# Reviewing a minibinder against Colletotrichum CtnB

A loop phenylalanine, flanked by methionine and threonine side chains, marks the binding site on the citrinin biosynthesis oxidoreductase CtnB from Colletotrichum. Beside it, a helix presents two arginines and a lysine.

Target sequence: MVKPKILCLHGAGSNAAIFRVQLRRFTKALDDRFDFVFPNAPFECGIGPGMHPTFAGSGPFYRWQCEESNSEHLGLTAEDINRERETVRNHLGNLLKQVSDAPYVGIVAFSQGCGIATGLLLDQHELGRYWGQCLTFQFAWLVCSTYPPLTLLTSPKEHSAIHDQTVGIPSLHLVGTKDPYNGQSRKMYENFWKGPKTKYMEFEGSHHVPTTQADVDRVLGFLSQMTQSVVIM

Starting design, a helical minibinder of 82 residues: MSDEEIRRYAVQMADLIRRGASLAELQEASAPYLRRADDLDAFLDASLEYLREIFEEIGDPENEQIADLALLYVFQQWEERQ

Structure prediction before any mutation:
Amino acid sequence: MVKPKILCLHGAGSNAAIFRVQLRRFTKALDDRFDFVFPNAPFECGIGPGMHPTFAGSGPFYRWQCEESNSEHLGLTAEDINRERETVRNHLGNLLKQVSDAPYVGIVAFSQGCGIATGLLLDQHELGRYWGQCLTFQFAWLVCSTYPPLTLLTSPKEHSAIHDQTVGIPSLHLVGTKDPYNGQSRKMYENFWKGPKTKYMEFEGSHHVPTTQADVDRVLGFLSQMTQSVVIM
Amino acid sequence: MSDEEIRRYAVQMADLIRRGASLAELQEASAPYLRRADDLDAFLDASLEYLREIFEEIGDPENEQIADLALLYVFQQWEERQ
């Protein structure tokens, strides 16, 4: 039986290899049911917070696209931002077009990766048309999310800012109580995810994937329950 | 491996992390202990518990996070090389 895939999106200033380590205790518990796929984001950048100096030699480090609110600070034009969005869209599109034999059924994301996950799922029908693929995501796990969603559309739909829809699939939203981004994580959840099939969960910690056995067990308990309804077609 | 050995390992790793040691240095320091461990999962779990206790006593949560990730990395790399 072919295992369905989970897309795993790392945070800015990190990489696929580091995110695989961060998630190891979770992926080991679920690897009999799912294939976890860890792409690197396409833009090289400096090491993120909370890893220096010990991880300084674990580069290259990568980021997803810049959000529009930072463009002037970084000296980026609107065209530069759209070029980054297009690059990320093509990067993920090449990966996701491989769903015919083993579909992608879930997303796990950390920090900036949560912005990409949210943007992807909010616009999944339009992105599906761009890629010629019907997207099949059935659940999500967002860890320490930043705000706002990061669209992959170069001409964002007018309603995305005014008539915010929610993603509408089962999801777990995990947030550190002392995370500087705690407020952003709550905003992401409340504005784009909150619903009857979602769980907002805090852990005692900051901006990281939790490592205590108690927290790992709590998260695995919900992940196992949330994924029981996954349908392979 | 005895609890005393595991605690000694955790103290050594905490010292190295606080001094900004690289992953290569942590791997080198870990190798003698990893060779002798009968149950790597149990060793990792106990080590993470001792590290939490050490960093809570010191009051250094930033290095605790780095240490946790570093141990996960070191143990994963060791398992992959076996």

Every structure and every verdict on binding here comes from computation, not measurement.

The binder's fourth helix supplies most of the starting interface, laying Leu69, Ala70 and Tyr73 against target Phe55. Each mutant makes one substitution in the working design, the best binder so far, and is compared with it.

## Glu79→Gly

Binder Glu79, late in the fourth helix, forms a salt bridge with target Arg24. Applied to this binder, Glu79→Gly is predicted to be highly detrimental to binding. Glycine makes no lasting contact, although binder Glu64 gains a salt bridge with target Lys178. Losing the Arg24 pairing probably matters, and glycine may also loosen the helix.

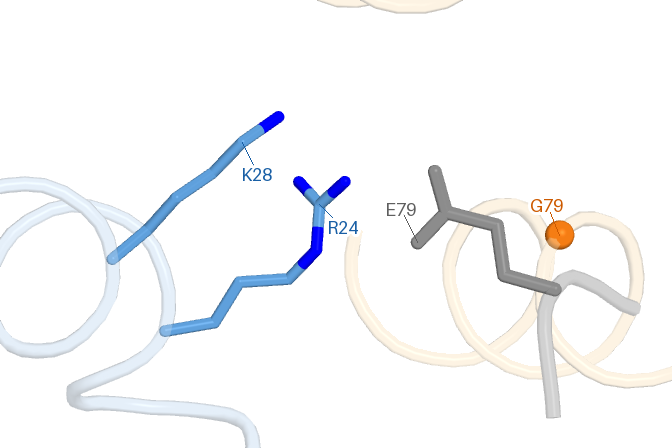
Glu79→Gly near target Arg24 and Lys28, with the old side chain in gray, the new residue in orange and target residues in blue. Each close-up shows one of several predicted models, with close polar atoms joined by dashes; some don't hold up in repeat predictions, and the text doesn't count them.

## Leu26→Asn

Binder Leu26, in the second helix, only grazes target Thr54. For the Leu26→Asn mutant, predicted binding deteriorates sharply. No reliable bound arrangement emerges. With so little direct contact at stake, the polar amide may be disturbing the binder's own hydrophobic packing.

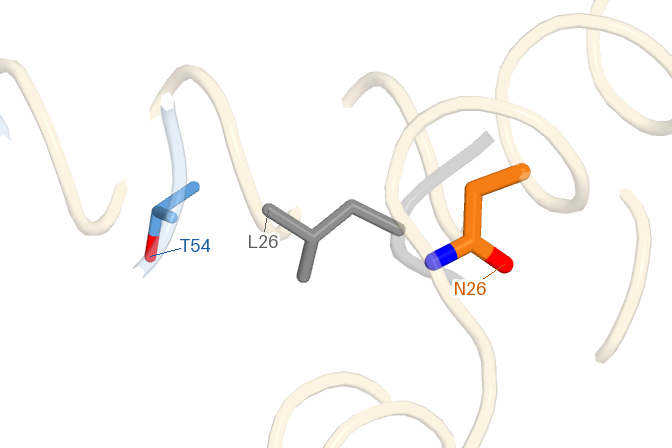
Leu26→Asn, overlaid on the working design's pose, near target Thr54.

## Leu72→Asp

Binder Leu72, in the fourth helix, rests against target Arg25. With Leu72→Asp, modelled binding appears diminished. Aspartate forms salt bridges with target Arg24 and Arg25, while binder Gln76 loses its contact with Arg24. The new pairs may not repay the cost of stripping water from a carboxylate.

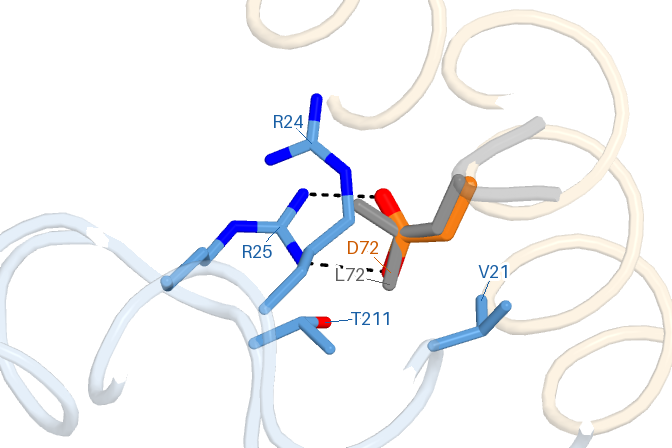
Leu72→Asp among target Val21, Arg24, Arg25 and Thr211.

## Glu79→Tyr

Glu79→Tyr puts an aromatic ring in place of the binder acid that pairs with target Arg24. If it is introduced, binding is expected to weaken. Tyrosine finds no stable partner, though binder Tyr73 picks up target Ile18. Glycine and tyrosine both forfeit the salt bridge, which suggests that the charge is useful here.

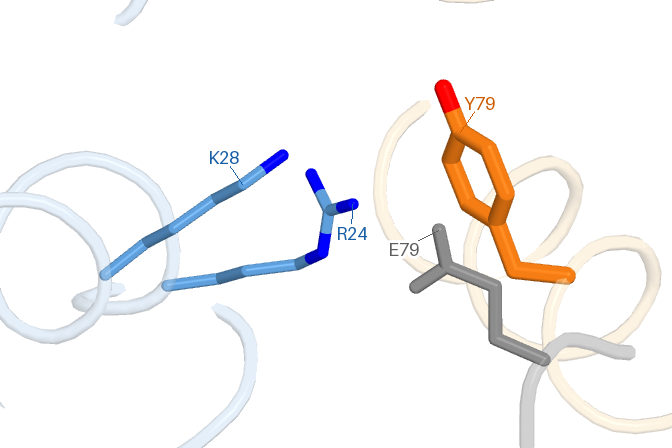
Glu79→Tyr near target Arg24 and Lys28.

## Asp68→Pro

Binder Asp68, in the fourth helix, lies against target Thr211 and hydrogen-bonds to it. In this model, Asp68→Pro leaves the binder far worse at binding. Proline keeps the packing but not the hydrogen bond, and binder Ala21 loses its backbone bond to target Thr54. Lacking an amide hydrogen, proline probably distorts the main binding helix.

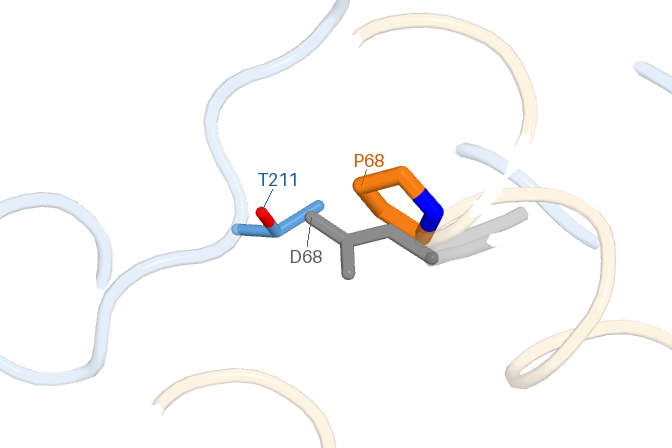
Asp68→Pro beside target Thr211.

## Ile66→Leu

Binder Ile66, early in the fourth helix, contacts target Gly50, Met51 and Thr54. If the binder undergoes Ile66→Leu, the complex is predicted to form more readily. Leucine trades target Gly50 for Phe55, and binder Gln65 gains a hydrogen bond to target His208. Branching farther from the backbone probably suits both the helix and this hydrophobic patch. Leu66 joins the working design.

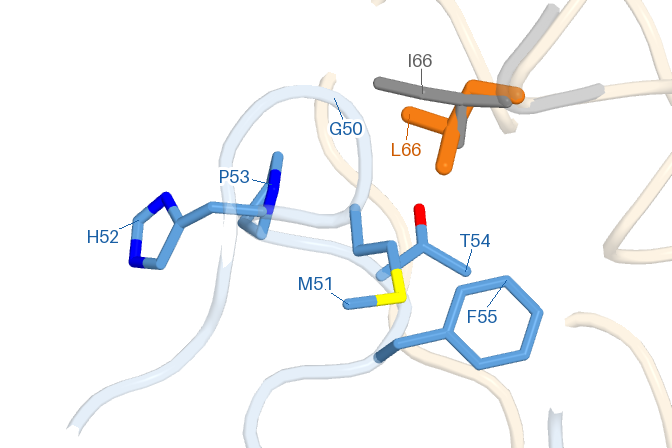
Ile66→Leu against the target loop from Gly50 to Phe55.

## Glu49→Ala

Binder Glu49, in the third helix, brushes target Gln213. Glu49→Ala is predicted to be neutral for binding. Alanine has no persistent contact, suggesting that this peripheral side chain contributes little. The working design keeps Glu49.

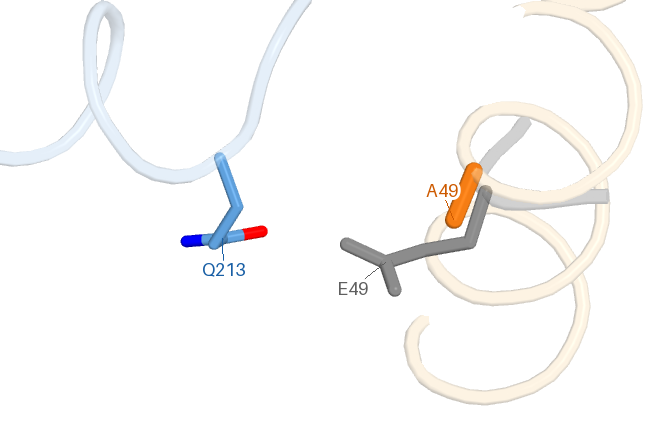
Glu49→Ala near target Gln213.

## Asp41→Gln

Binder Asp41, in the third helix, forms a salt bridge with target Lys28. For the Asp41→Gln mutant, computed binding deteriorates greatly. Glutamine merely skims target Arg25, and binder Gln65 loses its hydrogen bond to target His208. Charge and length change together, so this mutant alone cannot separate their effects.

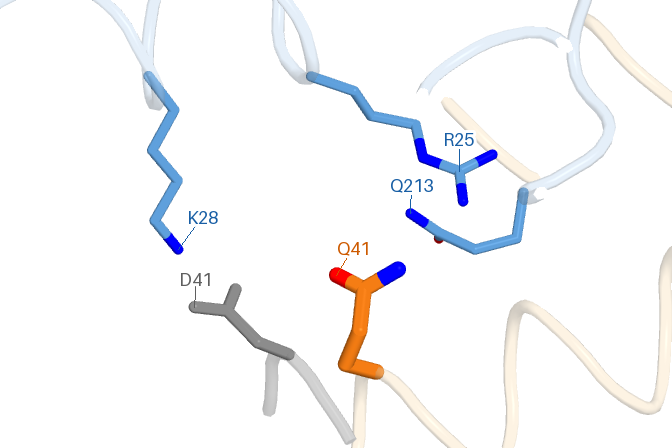
Asp41→Gln with target Arg25, Lys28 and Gln213.

## Leu26→Ile

Leu26→Ile moves the branch point of a binder side chain at the fringe of target Thr54. In its presence, predicted binding appears unaffected. Isoleucine holds no target contact, while binder Ile17 settles against Thr54. Set beside asparagine, this suggests that hydrophobicity matters more than exact shape. Leu26 stays.

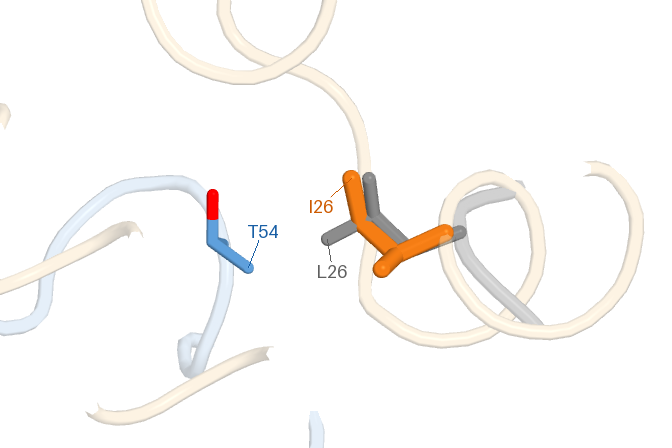
Leu26→Ile near target Thr54.

## Leu72→Ser

Leu72→Ser replaces the binder leucine lying against target Arg25 with a small polar residue. If it is introduced, binding is expected to improve. Serine touches target Arg24 and hydrogen-bonds to it, while binder Gln76 leaves that arginine. Binder Asp68 replaces Asp45 as the salt-bridge partner of target Arg25, binder Gln65 takes over Asp68's hydrogen bonding to target Thr211, and binder Arg52 now sits near Arg25.

A small neutral hydroxyl may let this polar network rearrange without the desolvation cost of aspartate. Ser72 joins Leu66 in the working design.

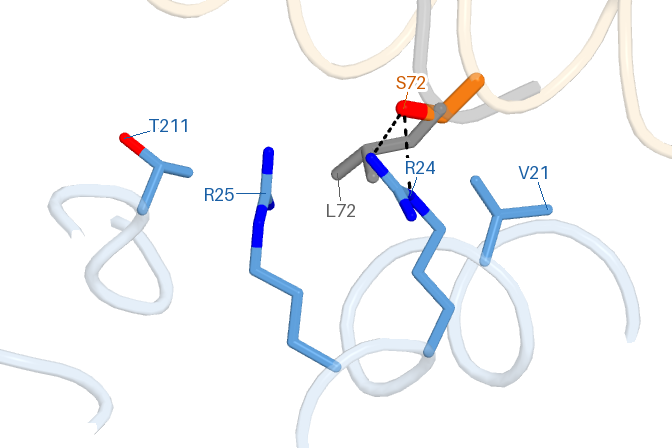
Leu72→Ser among target Val21, Arg24, Arg25 and Thr211.

## Asp68→Tyr

Binder Asp68 now pairs with target Arg25 and rests on Thr211. In this model, Asp68→Tyr leaves the binder worse at binding. Tyrosine still touches Thr211 and hydrogen-bonds to Arg25, but binder Ser72 loses its hold on target Arg24. The ring removes a charge pair and probably crowds the surrounding network.

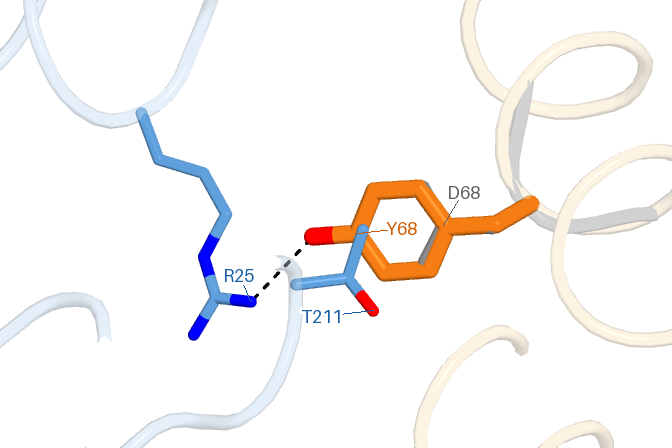
Asp68→Tyr beside target Arg25 and Thr211.

## Leu26→Lys

Leu26→Lys brings a positive charge to the binder position that lightly touches target Thr54. With this substitution, the complex is predicted to form far less readily. Lysine's contact remains marginal, but binder Ala21 and Leu23 lose their backbone hydrogen bonds to Thr54, and Leu23 also loses its packing there. As with asparagine, a polar group probably unsettles this part of the binder.

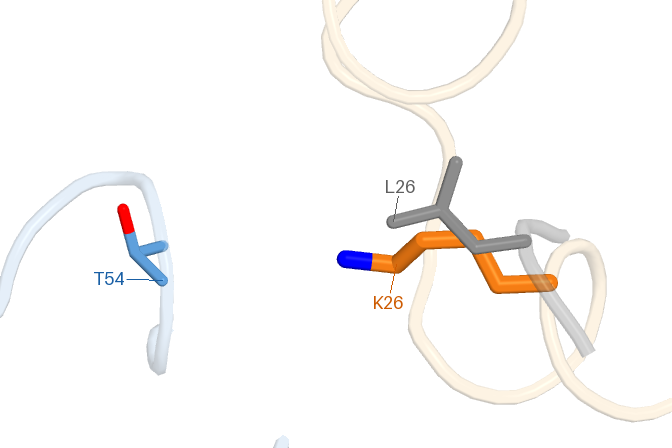
Leu26→Lys near target Thr54.

## Ala21→Tyr

Binder Ala21, in a loop, hydrogen-bonds through its backbone to target Thr54. Applied to this binder, Ala21→Tyr is predicted to be neutral. Tyrosine retains only a glancing contact with Thr54, so that hydrogen bond alone seems dispensable. The substitution is not carried forward.

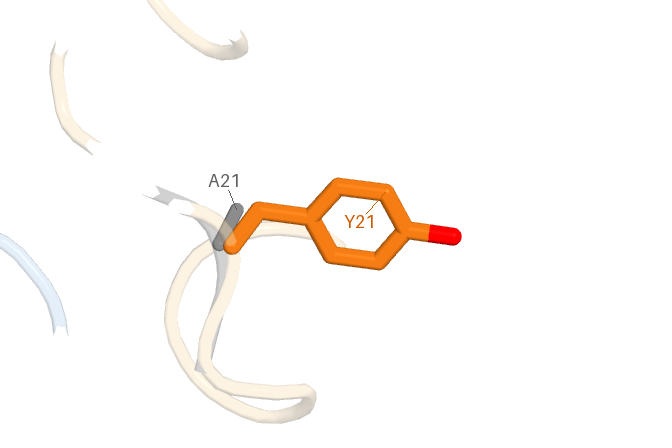
Ala21→Tyr, with no target residue close enough to be drawn.

## Arg52→Lys

Binder Arg52, in the third helix, sits near the like charge of target Arg25. For the Arg52→Lys mutant, predicted binding is essentially unchanged. Lysine just reaches target Thr212 and no longer approaches Arg25, suggesting that the repulsion costs little. Arg52 stays.

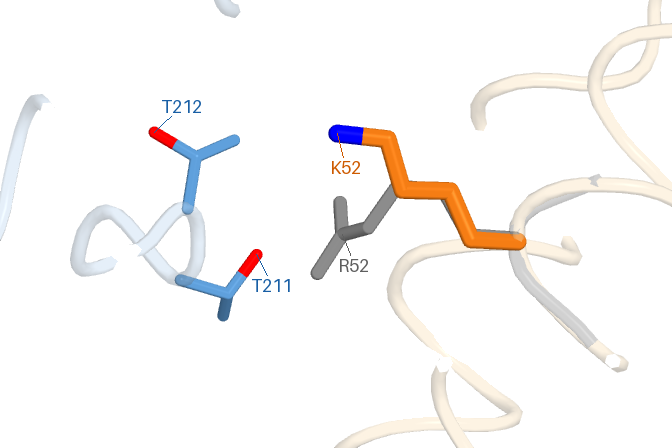
Arg52→Lys near target Thr211 and Thr212.

## Tyr73→Leu

Binder Tyr73, in the fourth helix, spans target Ala17, Ile18, Val21 and Phe55. In the presence of Tyr73→Leu, modelled binding appears greatly diminished. Leucine keeps all but Ala17, yet binder Ala21 and Leu23 lose their grip on target Thr54. The larger ring may fill this patch in a way that also seats the neighboring contacts.

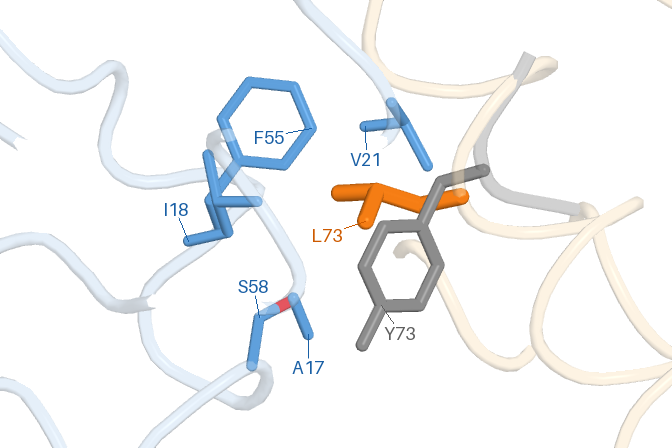
Tyr73→Leu among target Ala17, Ile18, Val21, Phe55 and Ser58.

## Leu66→Tyr

Binder Leu66 nestles against target Met51, Thr54 and Phe55. If Leu66→Tyr is introduced, binding is expected to weaken severely. Tyrosine exchanges target Met51 for His52 and hydrogen-bonds to Thr54, while binder Ala21 and Leu23 lose their contacts with that threonine. The ring is probably too bulky to let the target loop sit as before.

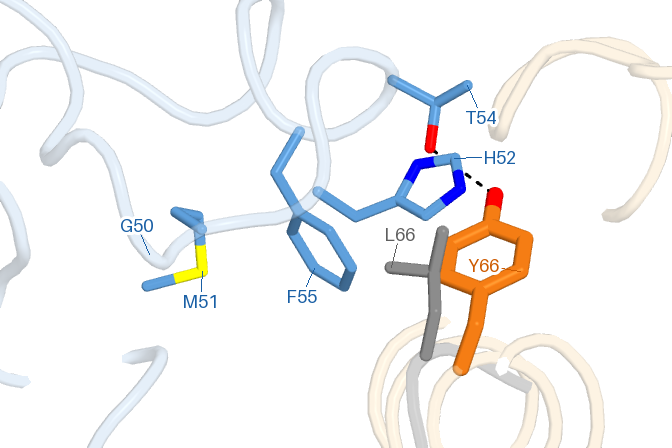
Leu66→Tyr against target Gly50, Met51, His52, Thr54 and Phe55.

## Ser22→Thr

Binder Ser22, in a loop, makes slight contact with target Thr54. In this model, Ser22→Thr leaves the binder no better or worse at binding. Threonine's contact is equally slight, so its extra methyl group probably finds little to do. Ser22 is retained.

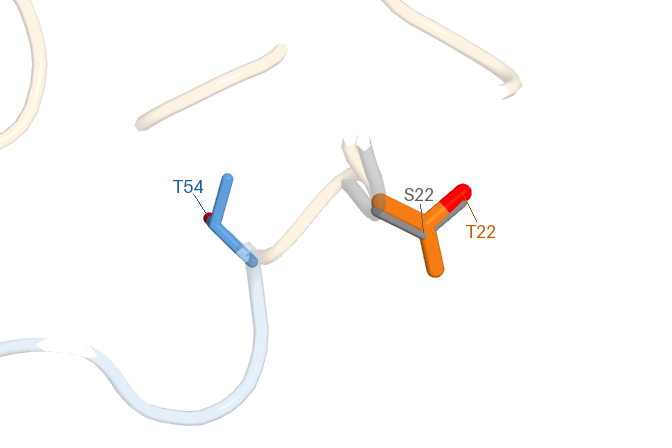
Ser22→Thr near target Thr54.

## Asp41→Asn

Asp41→Asn swaps the binder acid paired with target Lys28 for an amide of similar size. After this substitution, the complex is predicted to form about as readily. Asparagine only brushes Lys28, so the salt bridge seems unnecessary. Glutamine's penalty may therefore reflect its length, although that mutant predates Ser72. Asp41 stays.

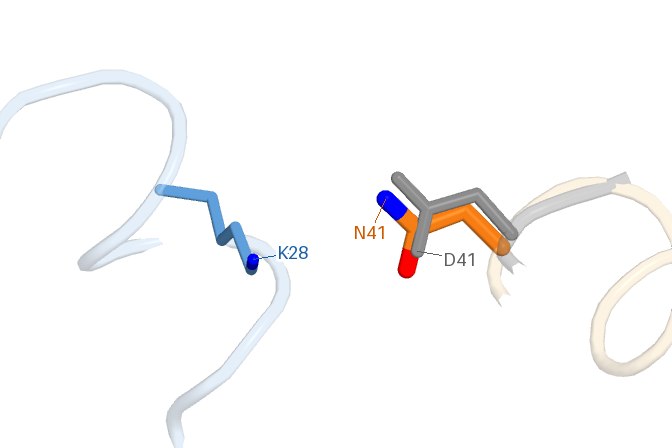
Asp41→Asn near target Lys28.

## Ile66→Leu with Leu72→Ser

The best design overall carries Ile66→Leu and Leu72→Ser. Its predicted binding is far better than that of the starting design, and its interface is modelled with confidence.

Final sequence: MSDEEIRRYAVQMADLIRRGASLAELQEASAPYLRRADDLDAFLDASLEYLREIFEEIGDPENEQLADLALSYVFQQWEERQ

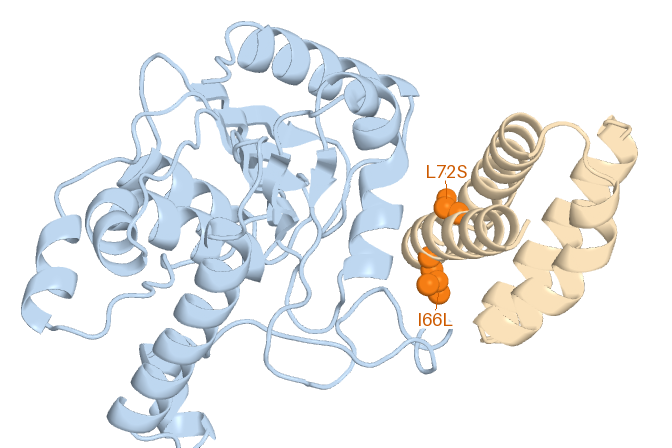
The whole final complex, with the target pale blue, the binder pale orange and the side chains of binder Leu66 and Ser72 as orange spheres.

## What CtnB wants from a binder

The predictions favor a hydrophobic face around target Phe55, built from binder Leu23, Leu66, Leu69, Ala70 and Tyr73. Position 66 does best with leucine, ahead of isoleucine and far ahead of tyrosine, while position 73 strongly prefers tyrosine to leucine. The case for the other three rests on contacts alone. Binder position 26 favors leucine or isoleucine, probably to support Leu23, whose contacts with target Thr54 vanish in several of the poorest mutants.

Opposite target Arg24 and Arg25, the predictions favor acids at binder positions 68 and 79 and a small, neutral serine at 72. Near target Lys28, binder position 41 accepts a short acid or amide. Binder positions 21, 22, 49 and 52 each tolerate the one substitution tried.

The predictions disfavor proline or glycine at the tested sites in the fourth helix, tyrosine at 66, 68 or 79, polar residues at 26 and glutamine at 41. They also caution against adding an acid simply because arginines are near: aspartate at 72 gains salt bridges and still lowers predicted binding.